Client: The target is the cadherin domain of human protocadherin gamma-A7: LTEEINVKIMENTAPGVRFPLSEAGDPDVGTNSLQSYQLSPNRHFSLAVQSGDDETKYPELVLERVLDREEERVHHLVLTASDGGDPPRSSTAHIQVTVVDVNDHTPVF

The starting nanobody, numbered sequentially rather than by an antibody scheme: QVQLVESGGGLVQAGGSLRLSCAASRRTSNFHIWAWFRQAPGKEREFVAKIFKLRGPTTYGDSVKGRFTISRDNAEYLVYLQMDSLKPEDTAVYYCAADRDIPYFDTGEGYEYWGQGTQVTVSS

Consultant: All structures and effects on binding here are model predictions, with no laboratory measurement behind them.

Client: In the binder's CDR3, I102 makes backbone hydrogen bonds with target N6 and K8 and packs on A24, while P103 grazes K8. Evaluate I102S+P103Q: better, worse or equivalent?

Consultant: A far worse binder is predicted, with no reliable pose. Losing a hydrophobic side chain and a rigid proline may loosen the stretch that pairs with the target's strand, but I cannot separate the two replacements.

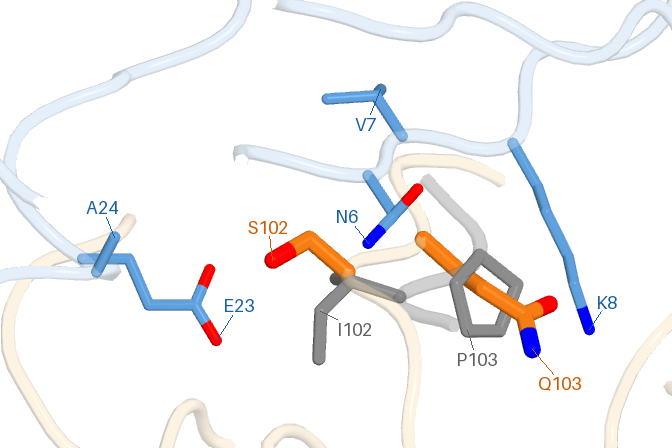
I102S+P103Q near target N6, K8 and A24, with old side chains gray, new ones orange and target residues blue. The close-ups each come from a single predicted structure, whose polar contacts are dashed; the description keeps to bonds found in a majority of the models.

Client: P57 in CDR2 only brushes target E23. Does the P57I variant bind more tightly or more loosely?

Consultant: More tightly, by prediction, so it becomes the working design. I57 packs on E23 and hydrogen-bonds to it through the backbone, probably using the amide hydrogen that proline lacks. Binder R55 also gains packing on E23, and binder Y104 on target P20.

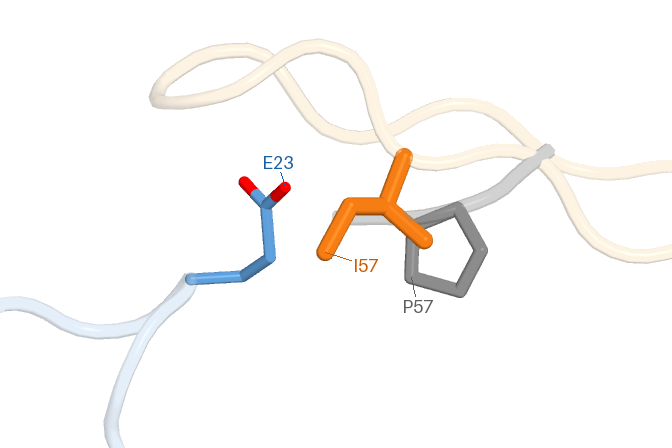
P57I beside target E23.

Client: Y104 in CDR3 packs on target V7, I9, F19 and P20, pairs backbones with K8, and hydrogen-bonds to the backbone of P20. Is binding worse or better with Y104L?

Consultant: Much worse in the model, which finds no convincing pose. Leucine is hydrophobic, but likely cannot cover this patch as a flat ring does.

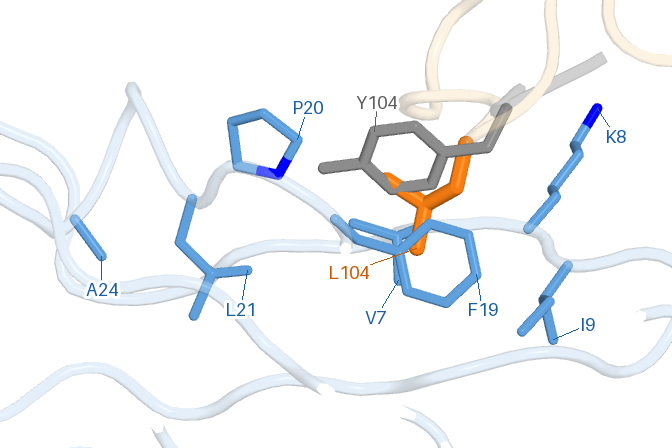
Y104L among target V7, I9, F19 and P20.

Client: F52 and I57 in CDR2 both pack on target E23, and I57 adds its backbone hydrogen bond. Is F52L+I57L neutral?

Consultant: No, it is predicted to be very detrimental, and the pose becomes uncertain. The fit around E23 may depend on side-chain shape, though either replacement could be responsible.

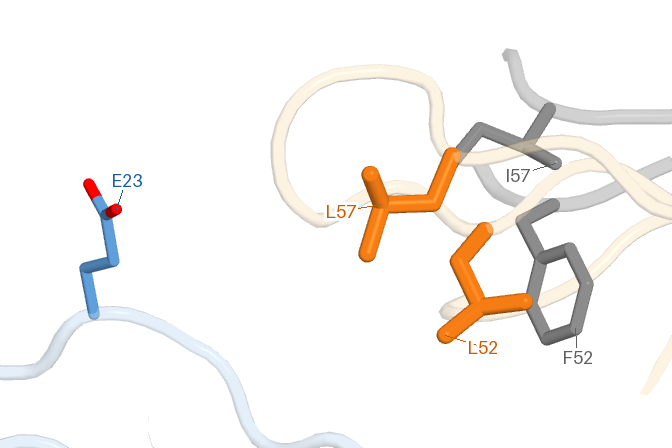
F52L+I57L around target E23.

Client: Back to binder Y104, on the hydrophobic patch and bonded to the backbone of target P20. How does Y104F rate?

Consultant: As a worse binder, computationally. Phenylalanine keeps the packing and the backbone pairing with K8, but loses the bond to P20. That suggests the tyrosine hydroxyl contributes something beyond the ring.

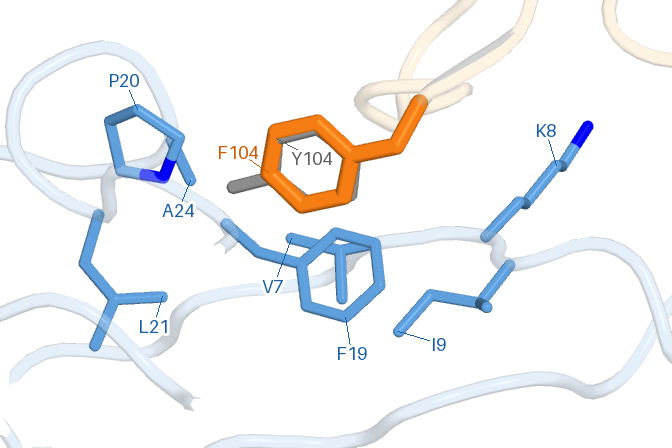
Y104F among target V7, I9, F19 and P20.

Client: F105 in CDR3 lies against target K8, I9, M10 and V100. Does F105L tighten or loosen binding?

Consultant: It is expected to loosen it greatly, and no dependable pose emerges. The smaller leucine probably cannot span this largely nonpolar surface.

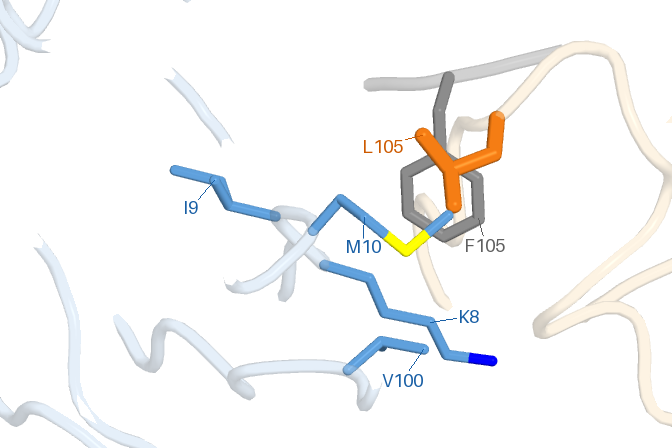
F105L, laid onto the earlier design's pose, with target K8, I9, M10 and V100.

Client: Is binding worse or better with Y104R, replacing the ring that rests on target V7, I9, F19 and P20?

Consultant: The prediction is far worse, without a trustworthy pose. Arginine can donate hydrogen bonds, but its charge is presumably costly among these hydrophobic residues.

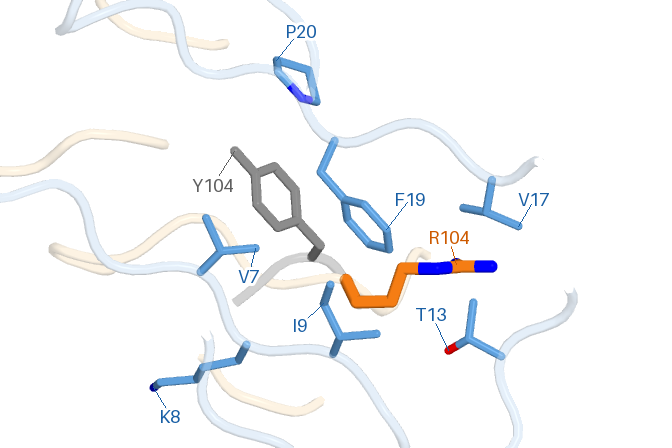
Y104R near target V7, I9, F19 and P20.

Client: E109 in CDR3 makes only glancing contact with target V100 and V102. Is E109Y a neutral change?

Consultant: No, it is computed to be highly detrimental, leaving the pose unresolved. Such light contacts do not explain the loss; the ring might crowd the interface or alter the loop.

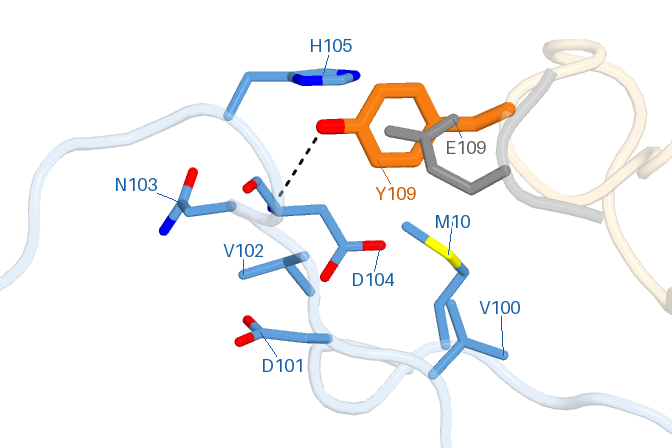
E109Y near target V100, V102 and D104.

Client: D99 in CDR3 forms a salt bridge with target K8. What is your verdict on D99T?

Consultant: A much weaker binder is predicted, with no credible placement on the target. Uncharged threonine cannot form the salt bridge, so this charge pair probably helps anchor the loop.

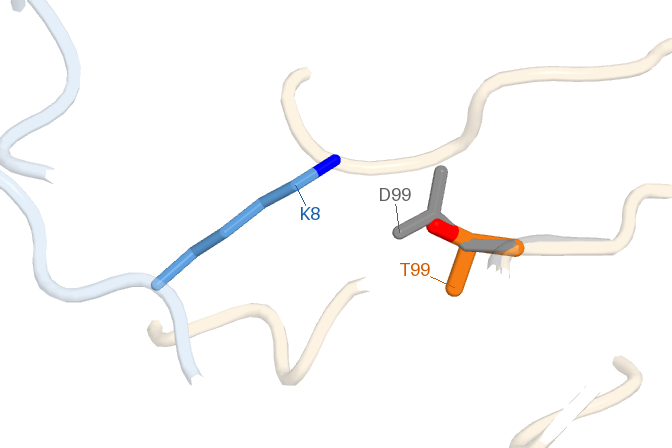
D99T, laid onto the earlier design's pose, with target K8.

Client: Does Y104W bind more tightly or more loosely than the tyrosine, with its packing and its bond to target P20?

Consultant: Far more loosely in the model, and no firm pose is found. Being aromatic seems insufficient: the double ring may be too bulky, and it has no hydroxyl.

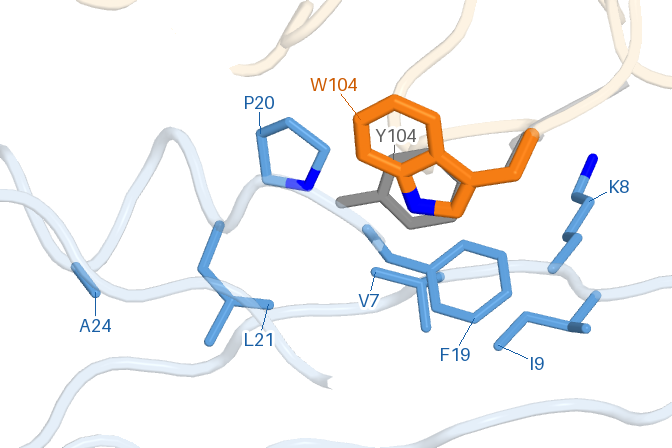
Y104W among target V7, I9, F19 and P20.

Client: The binder's D101, in CDR3, packs on target N6 and K8. Is binding worse or better with D101A?

Consultant: Better, as predicted, and this joins P57I in the working design. Alanine keeps both contacts and adds target V7. The aspartate shows no salt bridge with K8, so removing it may spare the cost of stripping water from a charge while letting the strands sit closer.

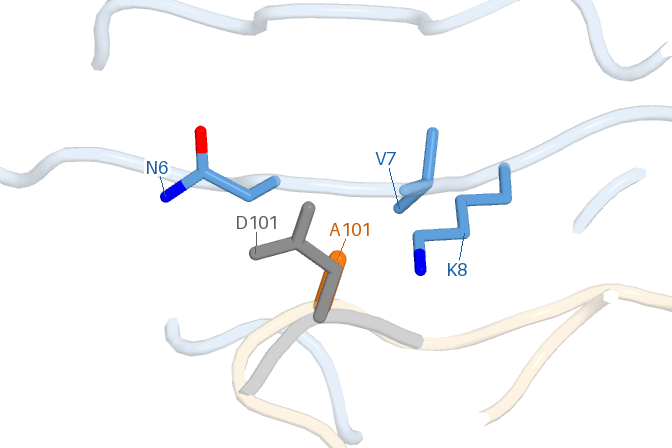
D101A beside target N6, V7 and K8.

Client: Binder I102 pairs backbones with target N6 and K8, and now packs on E23 and A24. Is I102L neutral?

Consultant: No, the modelled loss is large. Leucine retains those contacts and even adds target V7, but binder A101 loses V7 and binder Y104 loses I9. Moving the branch point outward may nudge the neighbours out of place.

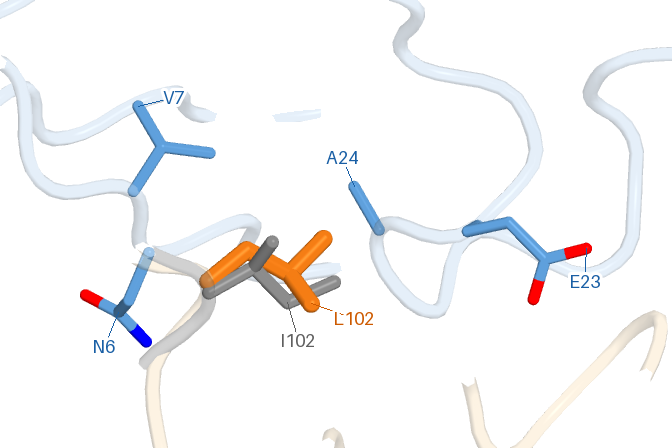
I102L near target N6, V7, E23 and A24.

Client: I33 in CDR1 has no lasting contact with the target. Is I33T better, worse or equivalent?

Consultant: Far worse, by prediction. Threonine makes no steady contact either, yet binder R55 loses a backbone hydrogen bond to target E23 and I57 loses its packing there. Binder I102 trades target A24 for V7. I infer that I33 supports the binding loops from behind.

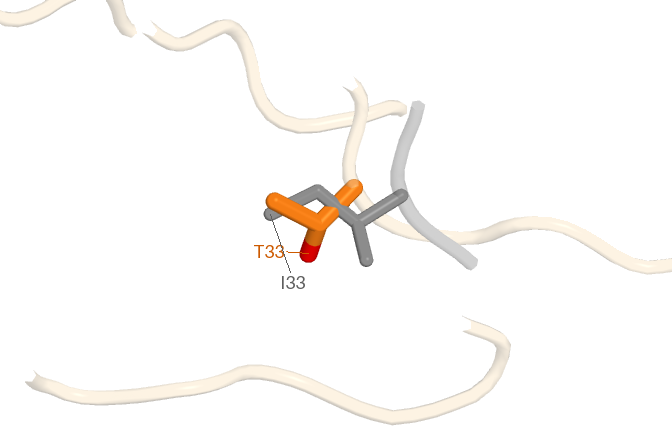
I33T, with no target residue close enough to be drawn.

Client: Does I102P tighten or loosen binding, given the isoleucine's backbone bonds to target N6 and K8 and its packing on E23 and A24?

Consultant: The model says it loosens it. Proline keeps the K8 bond and A24 packing, but loses N6 and E23, while binder Y104 loses target I9. Its missing amide hydrogen likely accounts for the broken N6 bond.

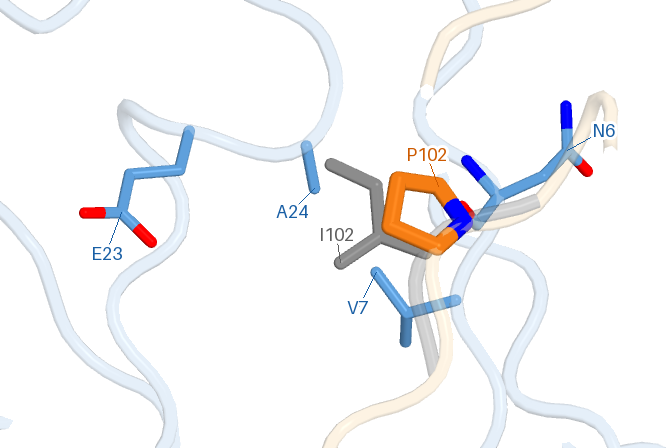
I102P near target N6, V7, E23 and A24.

Client: With D101A in place, binder F105 still covers target K8, I9, M10 and V100. Is binding worse or better with F105L now?

Consultant: Again far worse in prediction, with no reliable pose. The same result in both backgrounds supports a need for the broad ring.

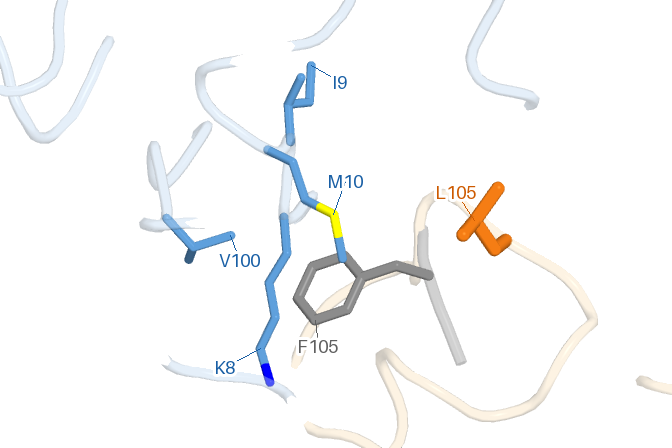
F105L with target K8, I9, M10 and V100.

Client: Is Y104Q neutral, putting an amide where the tyrosine meets the hydrophobic patch and the backbone of target P20?

Consultant: No, it is expected to be severely detrimental, and the pose is doubtful. Glutamine can hydrogen-bond, but probably offers too little nonpolar surface.

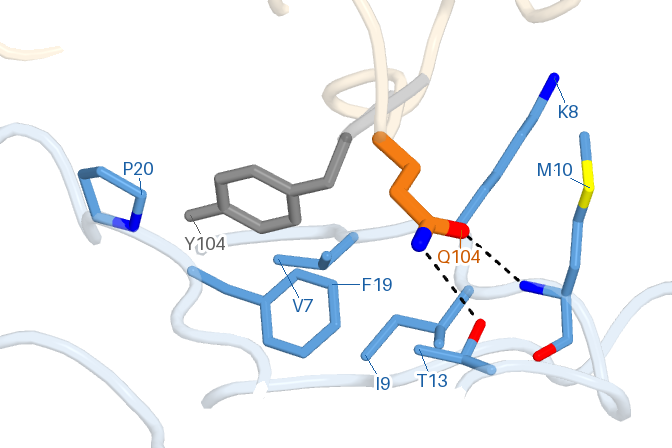
Y104Q near target V7, I9, F19 and P20.

Client: K53 in CDR2 skims target E23, while binder I102 pairs with N6 and K8 and packs on E23 and A24. How do you rate K53Q+I102V?

Consultant: As a better binder, by prediction, and both replacements enter the working design. Q53 has no steady target contact. Binder V102 keeps the backbone bonds and A24 but gives up E23, and binder R55 gains a hydrogen bond to the backbone of target S22. Valine shares isoleucine's branching near the backbone, which suits strand pairing, but neither replacement can be credited alone.

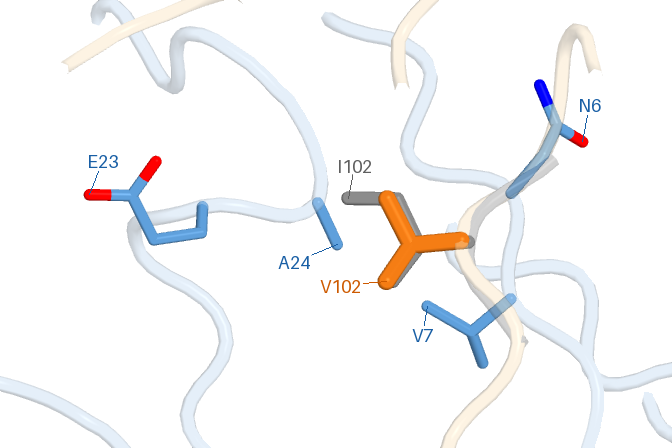
I102V near target N6, V7, E23 and A24.

Client: Does Y104E bind more tightly or more loosely than the tyrosine that sits on target V7, I9, F19 and P20?

Consultant: Much more loosely, as computed, with no convincing pose. Glutamate removes the ring and brings a charge to a nonpolar site, both likely penalties.

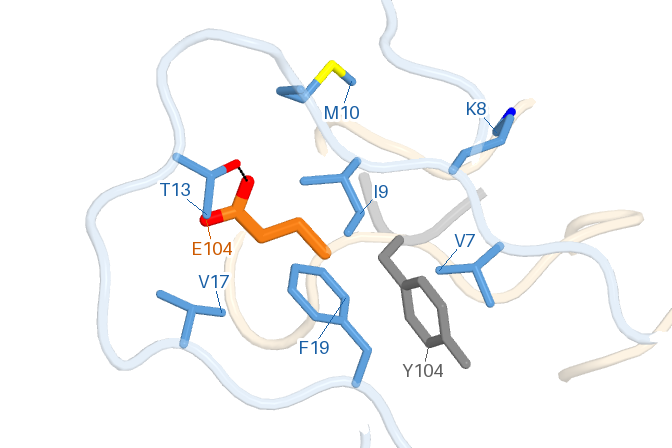
Y104E near target V7, K8, I9 and F19.

Client: Which design comes out best overall?

Consultant: The one carrying K53Q+P57I+D101A+I102V, predicted to bind far better than the start, with a confidently modelled interface: QVQLVESGGGLVQAGGSLRLSCAASRRTSNFHIWAWFRQAPGKEREFVAKIFQLRGITTYGDSVKGRFTISRDNAEYLVYLQMDSLKPEDTAVYYCAADRAVPYFDTGEGYEYWGQGTQVTVSS

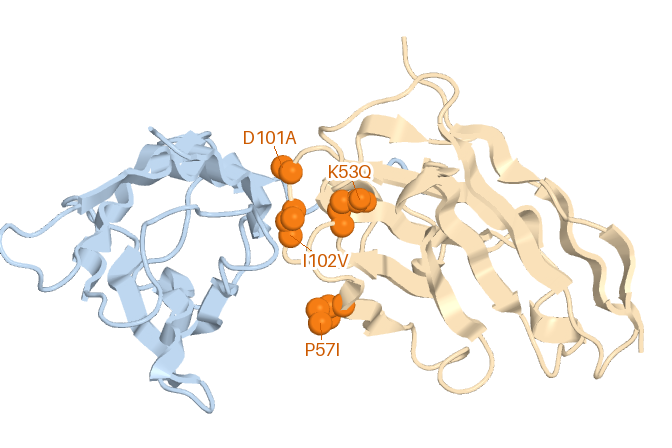
The final complex, with the target pale blue, the binder pale orange and side chains that differ from the start as orange spheres.

Client: What does this target want from a binder?

Consultant: The predictions favor a CDR3 that pairs its backbone with the target strand at N6 and K8. On the binder, they favor aspartate at 99 for the salt bridge to K8, small uncharged alanine at 101, and valine or isoleucine at 102. Tyrosine at 104 covers target V7, I9, F19 and P20 and bonds to the P20 backbone, while phenylalanine at 105 covers K8, I9, M10 and V100.

In CDR2, they favor F52, R55 and I57 gathered around target E23, with R55 also reaching S22 and L54 packing on G25.

They disfavor every tested substitute for binder Y104, phenylalanine least severely, as well as leucine at 102 or 105, proline at 102 and threonine at 99. They also argue for keeping binder I33 and E109, where a replacement can be costly despite little or no direct contact.